# A nanobody against toxin RelE3

The nanobody covers a surface of RelE3, a toxin from Gammaproteobacteria, where the N-terminal strand lies beside helices. The strand offers backbone groups for hydrogen bonding, while the helices present hydrophobic side chains among charged ones.

Target sequence: MATVVYSARALDHLEQAFAFLRRENPRAARESVVAIRSAATLLAAHPLAGRRLHGDIRELVISFGQTGYVALYRFVPARQEIRILAIRHQRELHYRP

Starting nanobody: QVQLVESGGGSVQAGGSLRLSCAASGSISSLKVLAWFRQAPGKGREGVAVIFLIPGYTDAVKGRFTISQDNAKNTLYLQMNSLKPEDTAMYYCAASKSLRITSPFLGKGDFDYWGQGTQVTVSS

Co-folded model of the target and the binder:
């Protein structure tokens, strides 16, 4: 299984998104932390699960409740590492009734 | 450059409480992930509680233990209530400046800085 490592930039993005989400929806903010660990477990077992964007950069949607995070990452096979490069919050993922 | 020193361990009877402290030599606010681990005799070191954005706990201690931090005092705490004999272990505080995930909950490989430990003994 690969190790998931967050870049300093991605960690800053996550902290900012969490702070915003906590003010708007404290329940969703708590769920997001669980979802982050679940997504890391998924990527550790399936490094190529995310959608390829270009080169070795991939995108993974991490859903929780009615919202989610979008993570950009790369898999580095030689080191068995998944490097999370950026994260953004997506206020609404799935509503088009 | 971060040194961690635990204190507050000791012996108590089952049902008792203890509060562990972990003093940091550097600024605790610059550390992104803070955790407590424990190691019972003959067992591996296991994660107990973590602060990353919010507190998290293993099922074995959820509802009994509370992890917290005081950035002004540069200290991490573990409040342990309703102690059981199976909580007997050496307790270690751990910290990291980055987020690294090597196991489904807490892995030793997730952390760069470790204290020397404080013993907790719970008698029946």
């Amino acid at each position: 299984m690969a190790t998931v490592v967050y870049s300093a930039r991605a960690l800053d993005h996550l902290e900012q998104a969490f702070a915003f989400l906590r003010r708007e929806n404290p329940r969703a903010a708590r769920e997001s932390v669980v979802a982050i660990r679940s997504a890391a477990t998924l990527l550790a077992a399936h490094p190529l699960a995310g959608r390829r964007l270009h080169g070795d950069i991939r995108e993974l949607v991490i859903s929780f409740g009615q919202t989610g995070y979008v993570a950009l990452y790369r898999f580095v096979p030689a080191r068995q590492e998944i490097r999370i490069l950026a994260i953004r919050h997506q206020r609404e993922l799935h509503y088009r009734p | 450059q971060v040194q961690l020193v635990e204190s507050g361990g000791g012996s108590v009877q089952a049902g008792g409480s203890l509060r562990l402290s972990c003093a940091a030599s550097g600024s605790i606010s610059s550390l992104k992930v803070l955790a407590w681990f424990r190691q019972a005799p003959g067992k591996g070191r296991e994660g107990v509680a973590v602060i990353f954005l919010i507190p998290g706990y293993t099922d074995a201690v959820k509802g009994r233990f509370t992890i917290s931090q005081d950035n002004a005092k540069n200290t991490l705490y573990l409040q342990m209530n309703s102690l059981k004999p199976e909580d007997t272990a050496m307790y270690y505080c751990a910290a990291s400046k980055s987020l690294r995930i090597t196991s489904p909950f807490l892995g030793k490989g997730d952390f760069d800085y470790w204290g020397q430990g404080t013993q907790v003994t719970v008698s029946s």

All structures and binding outcomes here come from computation, with no experimental measurements behind them. Residues are numbered sequentially along each chain, without an antibody numbering scheme.

At the start, the binder's CDR3 residues Leu99 to Thr102 run along target Thr3 to Tyr6. Its Lys32 (CDR1), Phe52, Leu53 and Ile54 (CDR2), and Phe105 (CDR3) meet the helices. Below, residues belong to the binder unless marked as the target's. Each variant is compared with the parent sequence, the best design so far, and its replacements are kept only where stated.

## 1. K97H, T102S, K108E

The predicted effect of K97H, T102S and K108E on affinity is beneficial. Ser102 rests against target Thr3 as threonine does, position 97 still only grazes target Leu11, and position 108 makes no lasting contact. Lys32 gains a salt bridge to target Asp12, which may help, though no single replacement can be credited. All three enter the parent sequence.

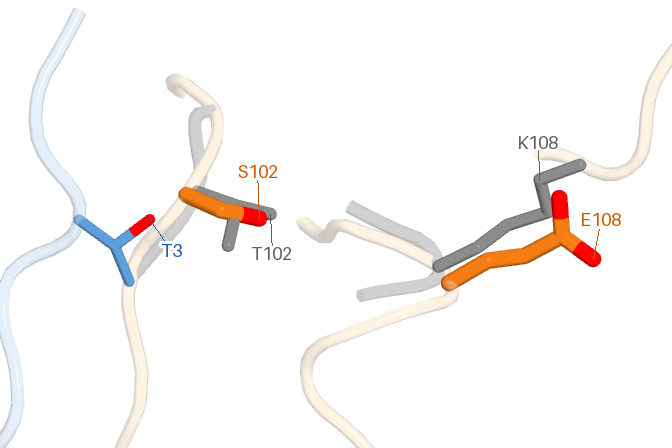
T102S and K108E with target Thr3, showing old side chains in gray, new ones in orange and target residues in blue. In every panel, a dashed line is a polar contact in that particular model; only those that persist from model to model count as bonds in the text.

## 2. F52V, L53N

F52V with L53N makes predicted binding much weaker. In the parent sequence, Phe52 covers target Leu11 and Leu14, and Leu53 nestles among target Leu14, Glu15, Phe18 and Val33. The variant cannot be placed reliably, plausibly because a smaller side chain and a polar amide cover this greasy patch poorly.

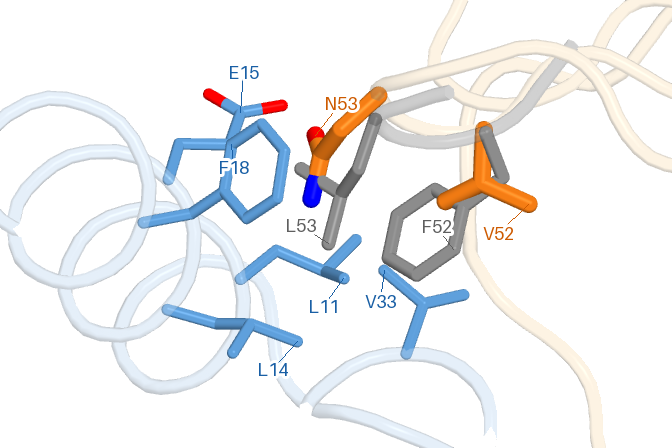
F52V and L53N laid onto the parent pose, with target Leu11, Leu14, Glu15, Phe18 and Val33.

## 3. L99V, S102R

In simulations of the complex, the L99V, S102R variant is predicted to bind less favorably than the parent sequence. Val99 keeps leucine's contacts with target Tyr6 and Leu11, while Arg102 trades packing on target Thr3 for a hydrogen bond to the backbone of target Met1. Target Arg37 bonds to the backbones of Phe52 and Ile54 instead of Phe105, and the salt bridge to target Asp12 disappears.

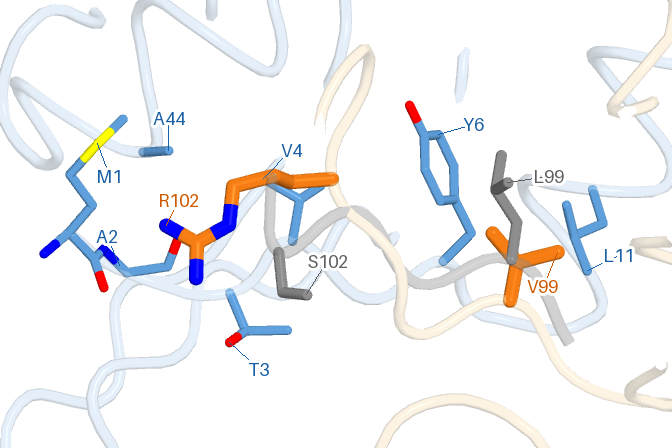
L99V and S102R with target Met1, Thr3, Tyr6 and Leu11.

## 4. T58A, L99V, F105L

For T58A, L99V and F105L, the model expects binding to fall. Position 58 stays off the target, and Val99 preserves leucine's contacts. Position 105 loses its backbone hydrogen bond to target Arg37, which again turns to CDR2. The salt bridge to target Asp12 also goes, along with the packing of Phe52 on target Leu14 and Ser102 on target Thr3.

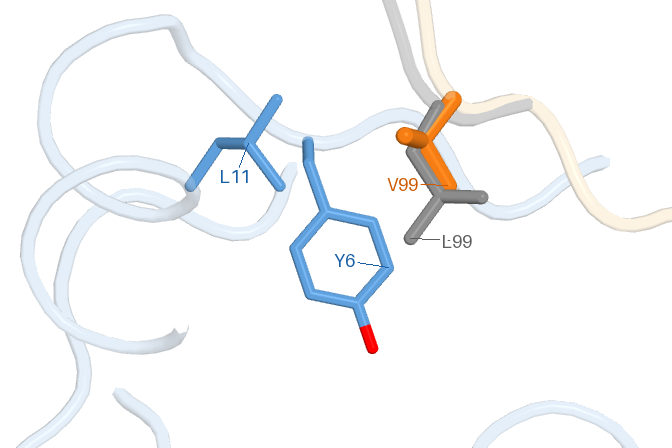
L99V with target Tyr6 and Leu11.

## 5. I54Y, H97I, F105E

Judged against the parent sequence, the I54Y, H97I, F105E variant's modelled hold is far looser. No trustworthy arrangement emerges. Ile54 normally fits against target Phe18, Arg30 and Val33, where tyrosine may be too bulky, but the other replacements could also contribute.

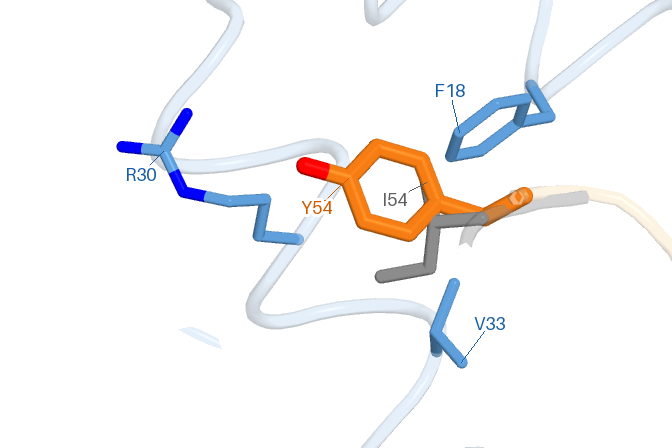
I54Y with target Phe18, Arg30 and Val33.

## 6. F52Y, L53I, S103V

From what the model says, combining F52Y, L53I and S103V likely diminishes binding greatly. The new contacts are uncertain. Ser103 only brushes target Arg37 in the parent sequence, so suspicion falls on CDR2, where an added hydroxyl or a shifted branch could spoil close packing against the helices.

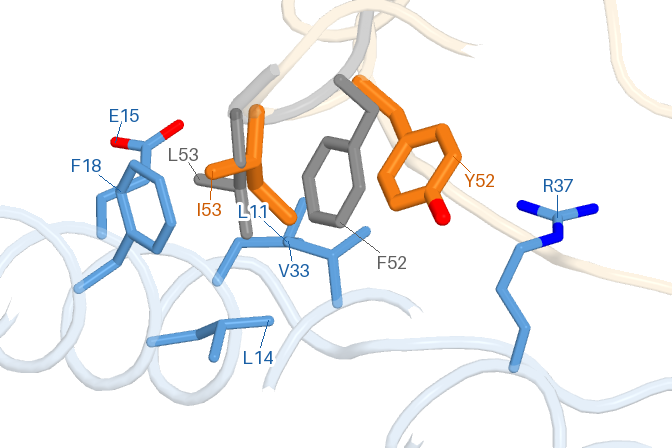
F52Y and L53I laid onto the parent pose, with target Leu11, Leu14, Phe18 and Val33.

## 7. L53R, L99I

The expected effect of L53R and L99I on affinity is strongly detrimental. The model finds no convincing pose. Isoleucine keeps position 99 aliphatic, so the likelier cause is the long, charged arginine at a site bordered by target Leu14, Phe18 and Val33, even with target Glu15 nearby.

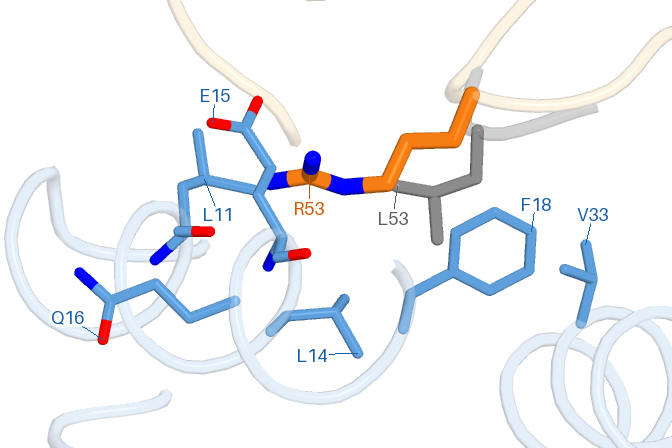
L53R laid onto the parent pose, with target Leu14, Glu15, Phe18 and Val33.

## 8. L53F, S98T, R100M

L53F, S98T and R100M make computed binding much weaker, and the pose is unresolved. Phenylalanine is hydrophobic but may not fit leucine's space. Methionine, being uncharged, cannot reproduce the salt bridge that Arg100 makes with target Glu81 in the parent sequence while lying on target Val5.

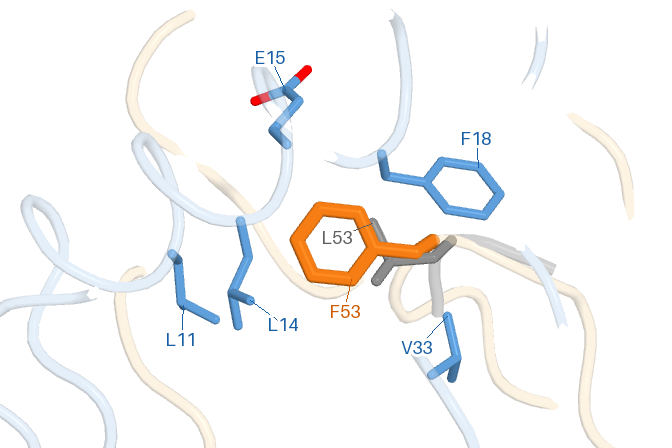
L53F with target Leu11, Leu14, Glu15, Phe18 and Val33.

## 9. L99F, R100N, I101P

In simulations, the L99F, R100N, I101P variant is predicted to bind far less favorably than the parent sequence. It has no dependable pose. Leu99 and Ile101 ordinarily pair backbone to backbone with target Tyr6 and Val4, respectively. Proline lacks an amide hydrogen and restricts the chain, so it may disrupt this pairing, although its effect is not isolated.

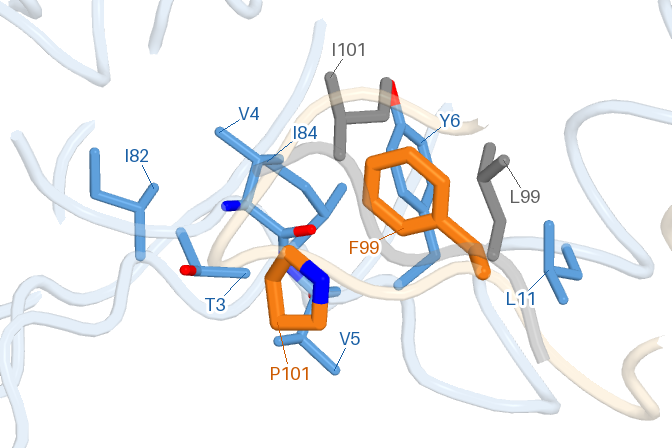
L99F and I101P laid onto the parent pose, with target Thr3 to Tyr6 and Leu11.

## 10. L99Y, S102A

For L99Y with S102A, the model expects binding to fall sharply. Tyr99 retains the backbone bond and packing of leucine, but Ala102 leaves target Thr3, and Phe105 loses its bond to target Arg37. The larger ring or the missing serine hydroxyl may unsettle the loop.

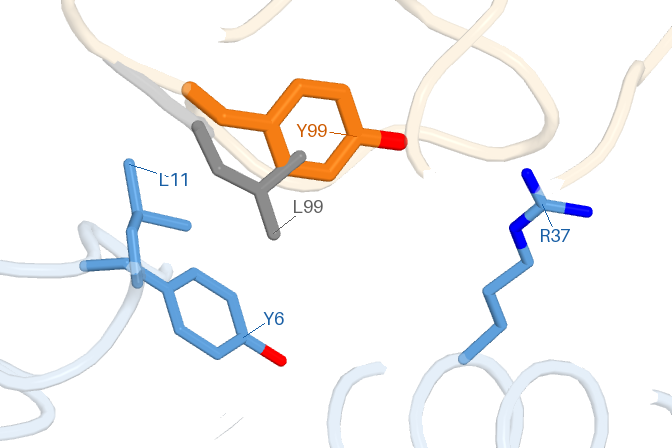
L99Y with target Tyr6, Leu11 and Arg37.

## 11. F52V, I54A, F105Y

Against the parent sequence, the F52V, I54A, F105Y variant's predicted hold is much looser, with no clear placement. Both CDR2 replacements shrink side chains, which probably removes packing around target Leu11, Leu14, Phe18 and Val33. The role of Tyr105 cannot be separated out.

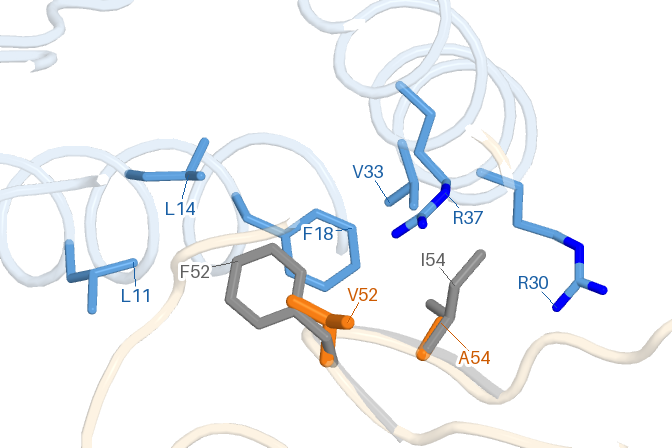
F52V and I54A laid onto the parent pose, with target Leu11, Leu14, Phe18, Arg30 and Val33.

## 12. I54Y, H97F

According to the model, I54Y with H97F likely diminishes binding severely. The complex is too uncertain to read contacts from. His97 only skims target Leu11, so crowding at the well-packed position 54 is the simpler explanation, though both variants carrying I54Y also alter position 97.

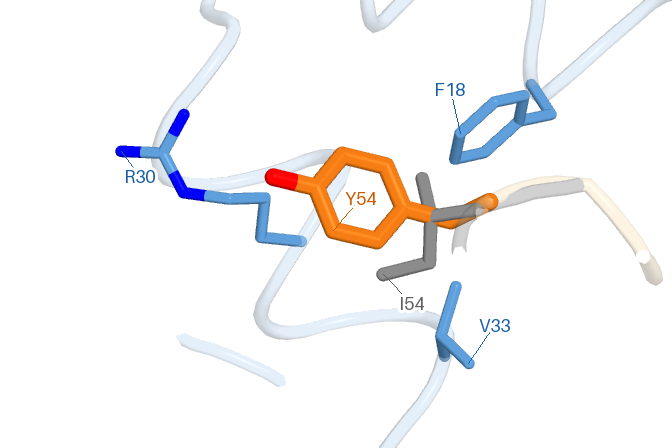
I54Y beside target Phe18, Arg30 and Val33.

## 13. I101M, S102R, F105L

The computed effect of I101M, S102R and F105L on affinity is highly detrimental. Met101 keeps its contacts with target Val4 and Ala40 and also reaches target Tyr6 and Arg37. However, Arg102 scarcely meets target Thr3, and the backbone bond to target Arg37 passes from position 105 to Ile54. Wider contact at one position does not ensure a better interface.

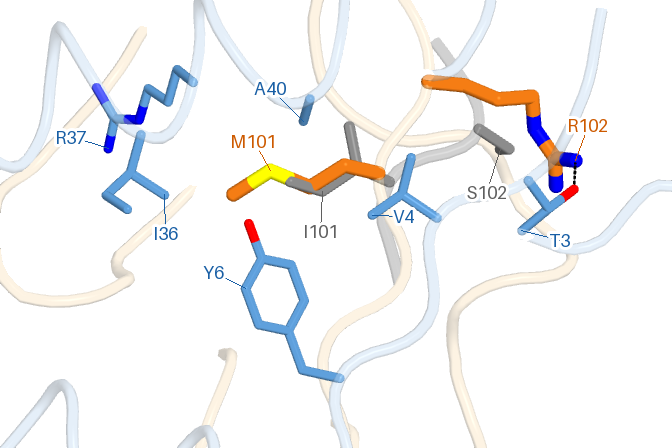
I101M and S102R with target Thr3, Val4, Tyr6, Arg37 and Ala40.

## 14. G56S, T58A, L99V

G56S, T58A and L99V make predicted binding stronger, and all are carried forward. The contacts do not explain the gain: positions 56 and 58 have no stable target partner, Val99 matches leucine, Lys32 loses target Asp12, and Phe52 loses target Leu14. Variant 4 differs only in having F105L instead of G56S, which suggests that keeping Phe105, adding Ser56, or both matter.

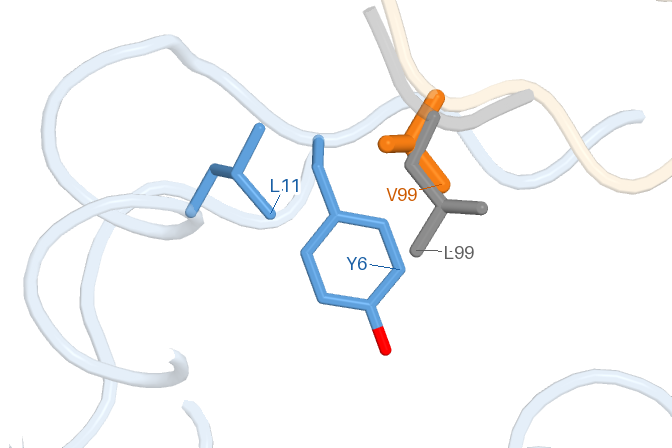
L99V beside target Tyr6 and Leu11.

## 15. S102I, P104A, F105N

In the simulated complex, the S102I, P104A, F105N variant is expected to bind far less favorably than the parent sequence. The pose shifts: position 102 leaves target Thr3, Ile101 leaves target Ala40, and position 105 releases target Arg37, although Phe52 regains target Leu14. Pro104 touches the target only lightly, but its rigid ring may help shape the loop.

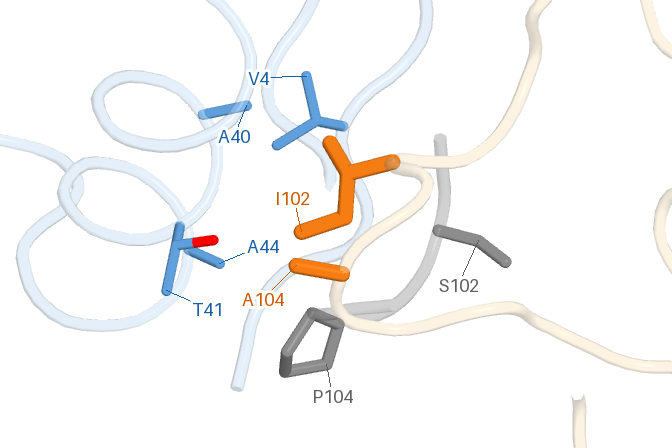
S102I and P104A with target Val4, Ala40, Thr41 and Ala44, the parent binder laid onto the new pose.

## 16. S98G, F111L

For S98G and F111L, the model expects binding to rise, and both join the parent sequence. Neither position holds a target contact before or after, though Lys32 gains packing on target Glu15. The benefit may be indirect, perhaps through the way CDR3 settles.

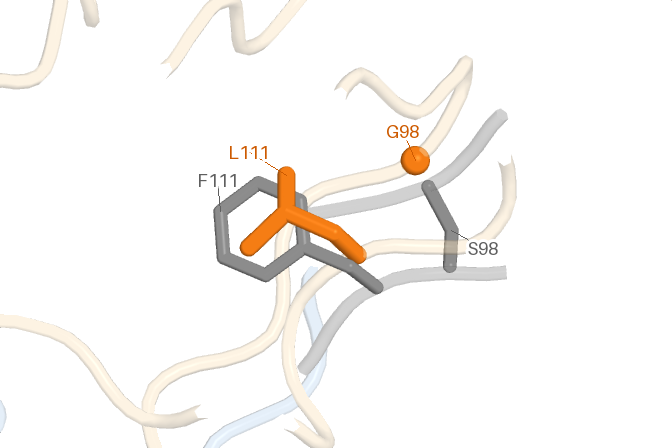
S98G and F111L, with no target residue near enough to draw.

## 17. L31F, S102T, F105L

Compared with the parent sequence, the L31F, S102T, F105L variant's computed hold is far looser. Position 31 remains off the target, and Thr102 keeps the contact with target Thr3. Leu105 loses the bond to target Arg37, which now bonds to Ser56, and Lys32 comes away from target Leu11. Either loss could contribute.

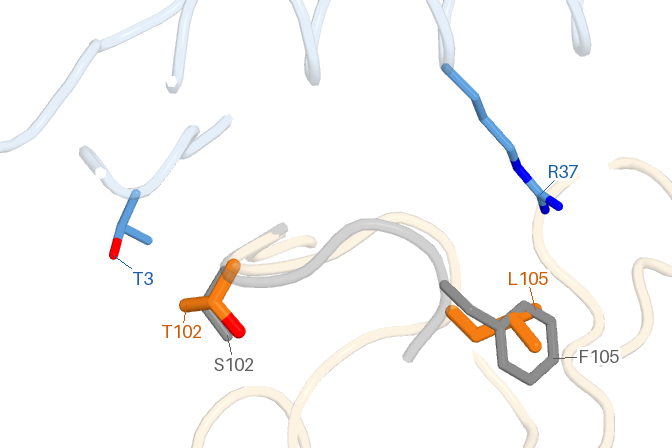
S102T and F105L with target Thr3 and Arg37.

## 18. K32Y, R100Y, L106P

From what the model says, combining K32Y, R100Y and L106P likely diminishes binding greatly. No credible pose results. Tyrosine cannot replace the salt bridge from Lys32 to target Glu15. Changing the residue that lies on target Val5 and adding a proline to CDR3 may compound the loss.

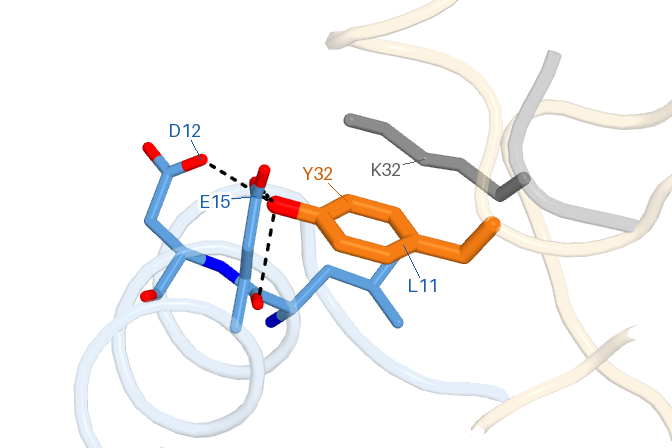
K32Y with target Leu11, Asp12 and Glu15.

## 19. I54M, I101Y, L106G

The predicted effect of I54M, I101Y and L106G on affinity is strongly detrimental. Met54 keeps isoleucine's partners, Tyr101 adds target Tyr6, and Leu53 and Ser56 pick up target Glu15 and Arg37, respectively. Yet Lys32, Ser102 and Phe105 lose target Leu11, Thr3 and Arg37, in that order. A bulky Tyr101 or a flexible Gly106, itself off the target, may distort CDR3.

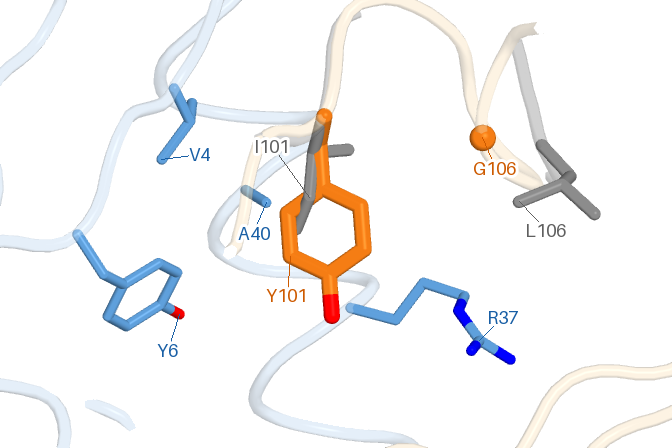
I101Y and L106G with target Val4, Tyr6, Arg37 and Ala40.

## The resulting design and what RelE3 wants

The best design is variant 16, predicted to bind far better than the start and modelled with a confident interface. It carries G56S, T58A, K97H, S98G, L99V, T102S, K108E and F111L.

Final nanobody: QVQLVESGGGSVQAGGSLRLSCAASGSISSLKVLAWFRQAPGKGREGVAVIFLIPSYADAVKGRFTISQDNAKNTLYLQMNSLKPEDTAMYYCAASHGVRISSPFLGEGDLDYWGQGTQVTVSS

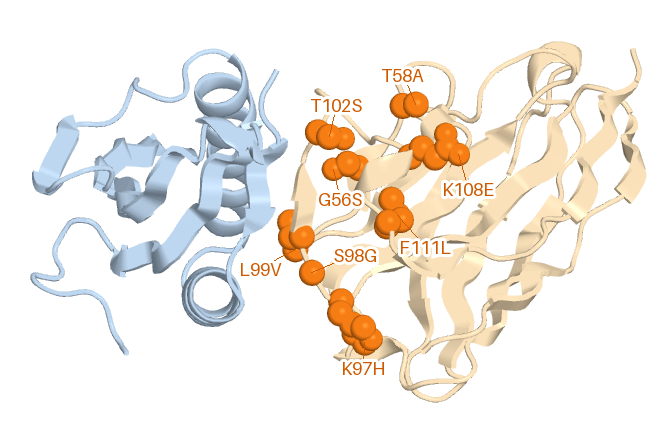
The whole final complex, with the target pale blue, the binder pale orange and side chains that differ from the start as orange spheres.

On the target's helices, the predictions favor medium-sized aliphatic side chains: Leu53 against target Leu14, Phe18 and Val33, and Ile54 against target Phe18, Arg30 and Val33. They also favor a positive Lys32 beside target Glu15, and keeping Phe52, although its packing is no longer prominent.

Along the target's strand, they favor a CDR3 that pairs through its backbone, with aliphatic Val99 and Ile101 bonded to target Tyr6 and Val4, Arg100 lying on target Val5, and a small hydroxyl-bearing Ser102 at target Thr3. Every improved variant also retains Phe105 and its backbone bond to target Arg37.

Because the replacements come in groups, lessons about single positions remain inferences. Overall, the predictions favor modest changes around an intact interface. They argue against polar, charged or reshaped side chains at 53, much larger or smaller ones at 54, aromatic rings at 99 or 101, proline in the paired strand, and replacing Phe105.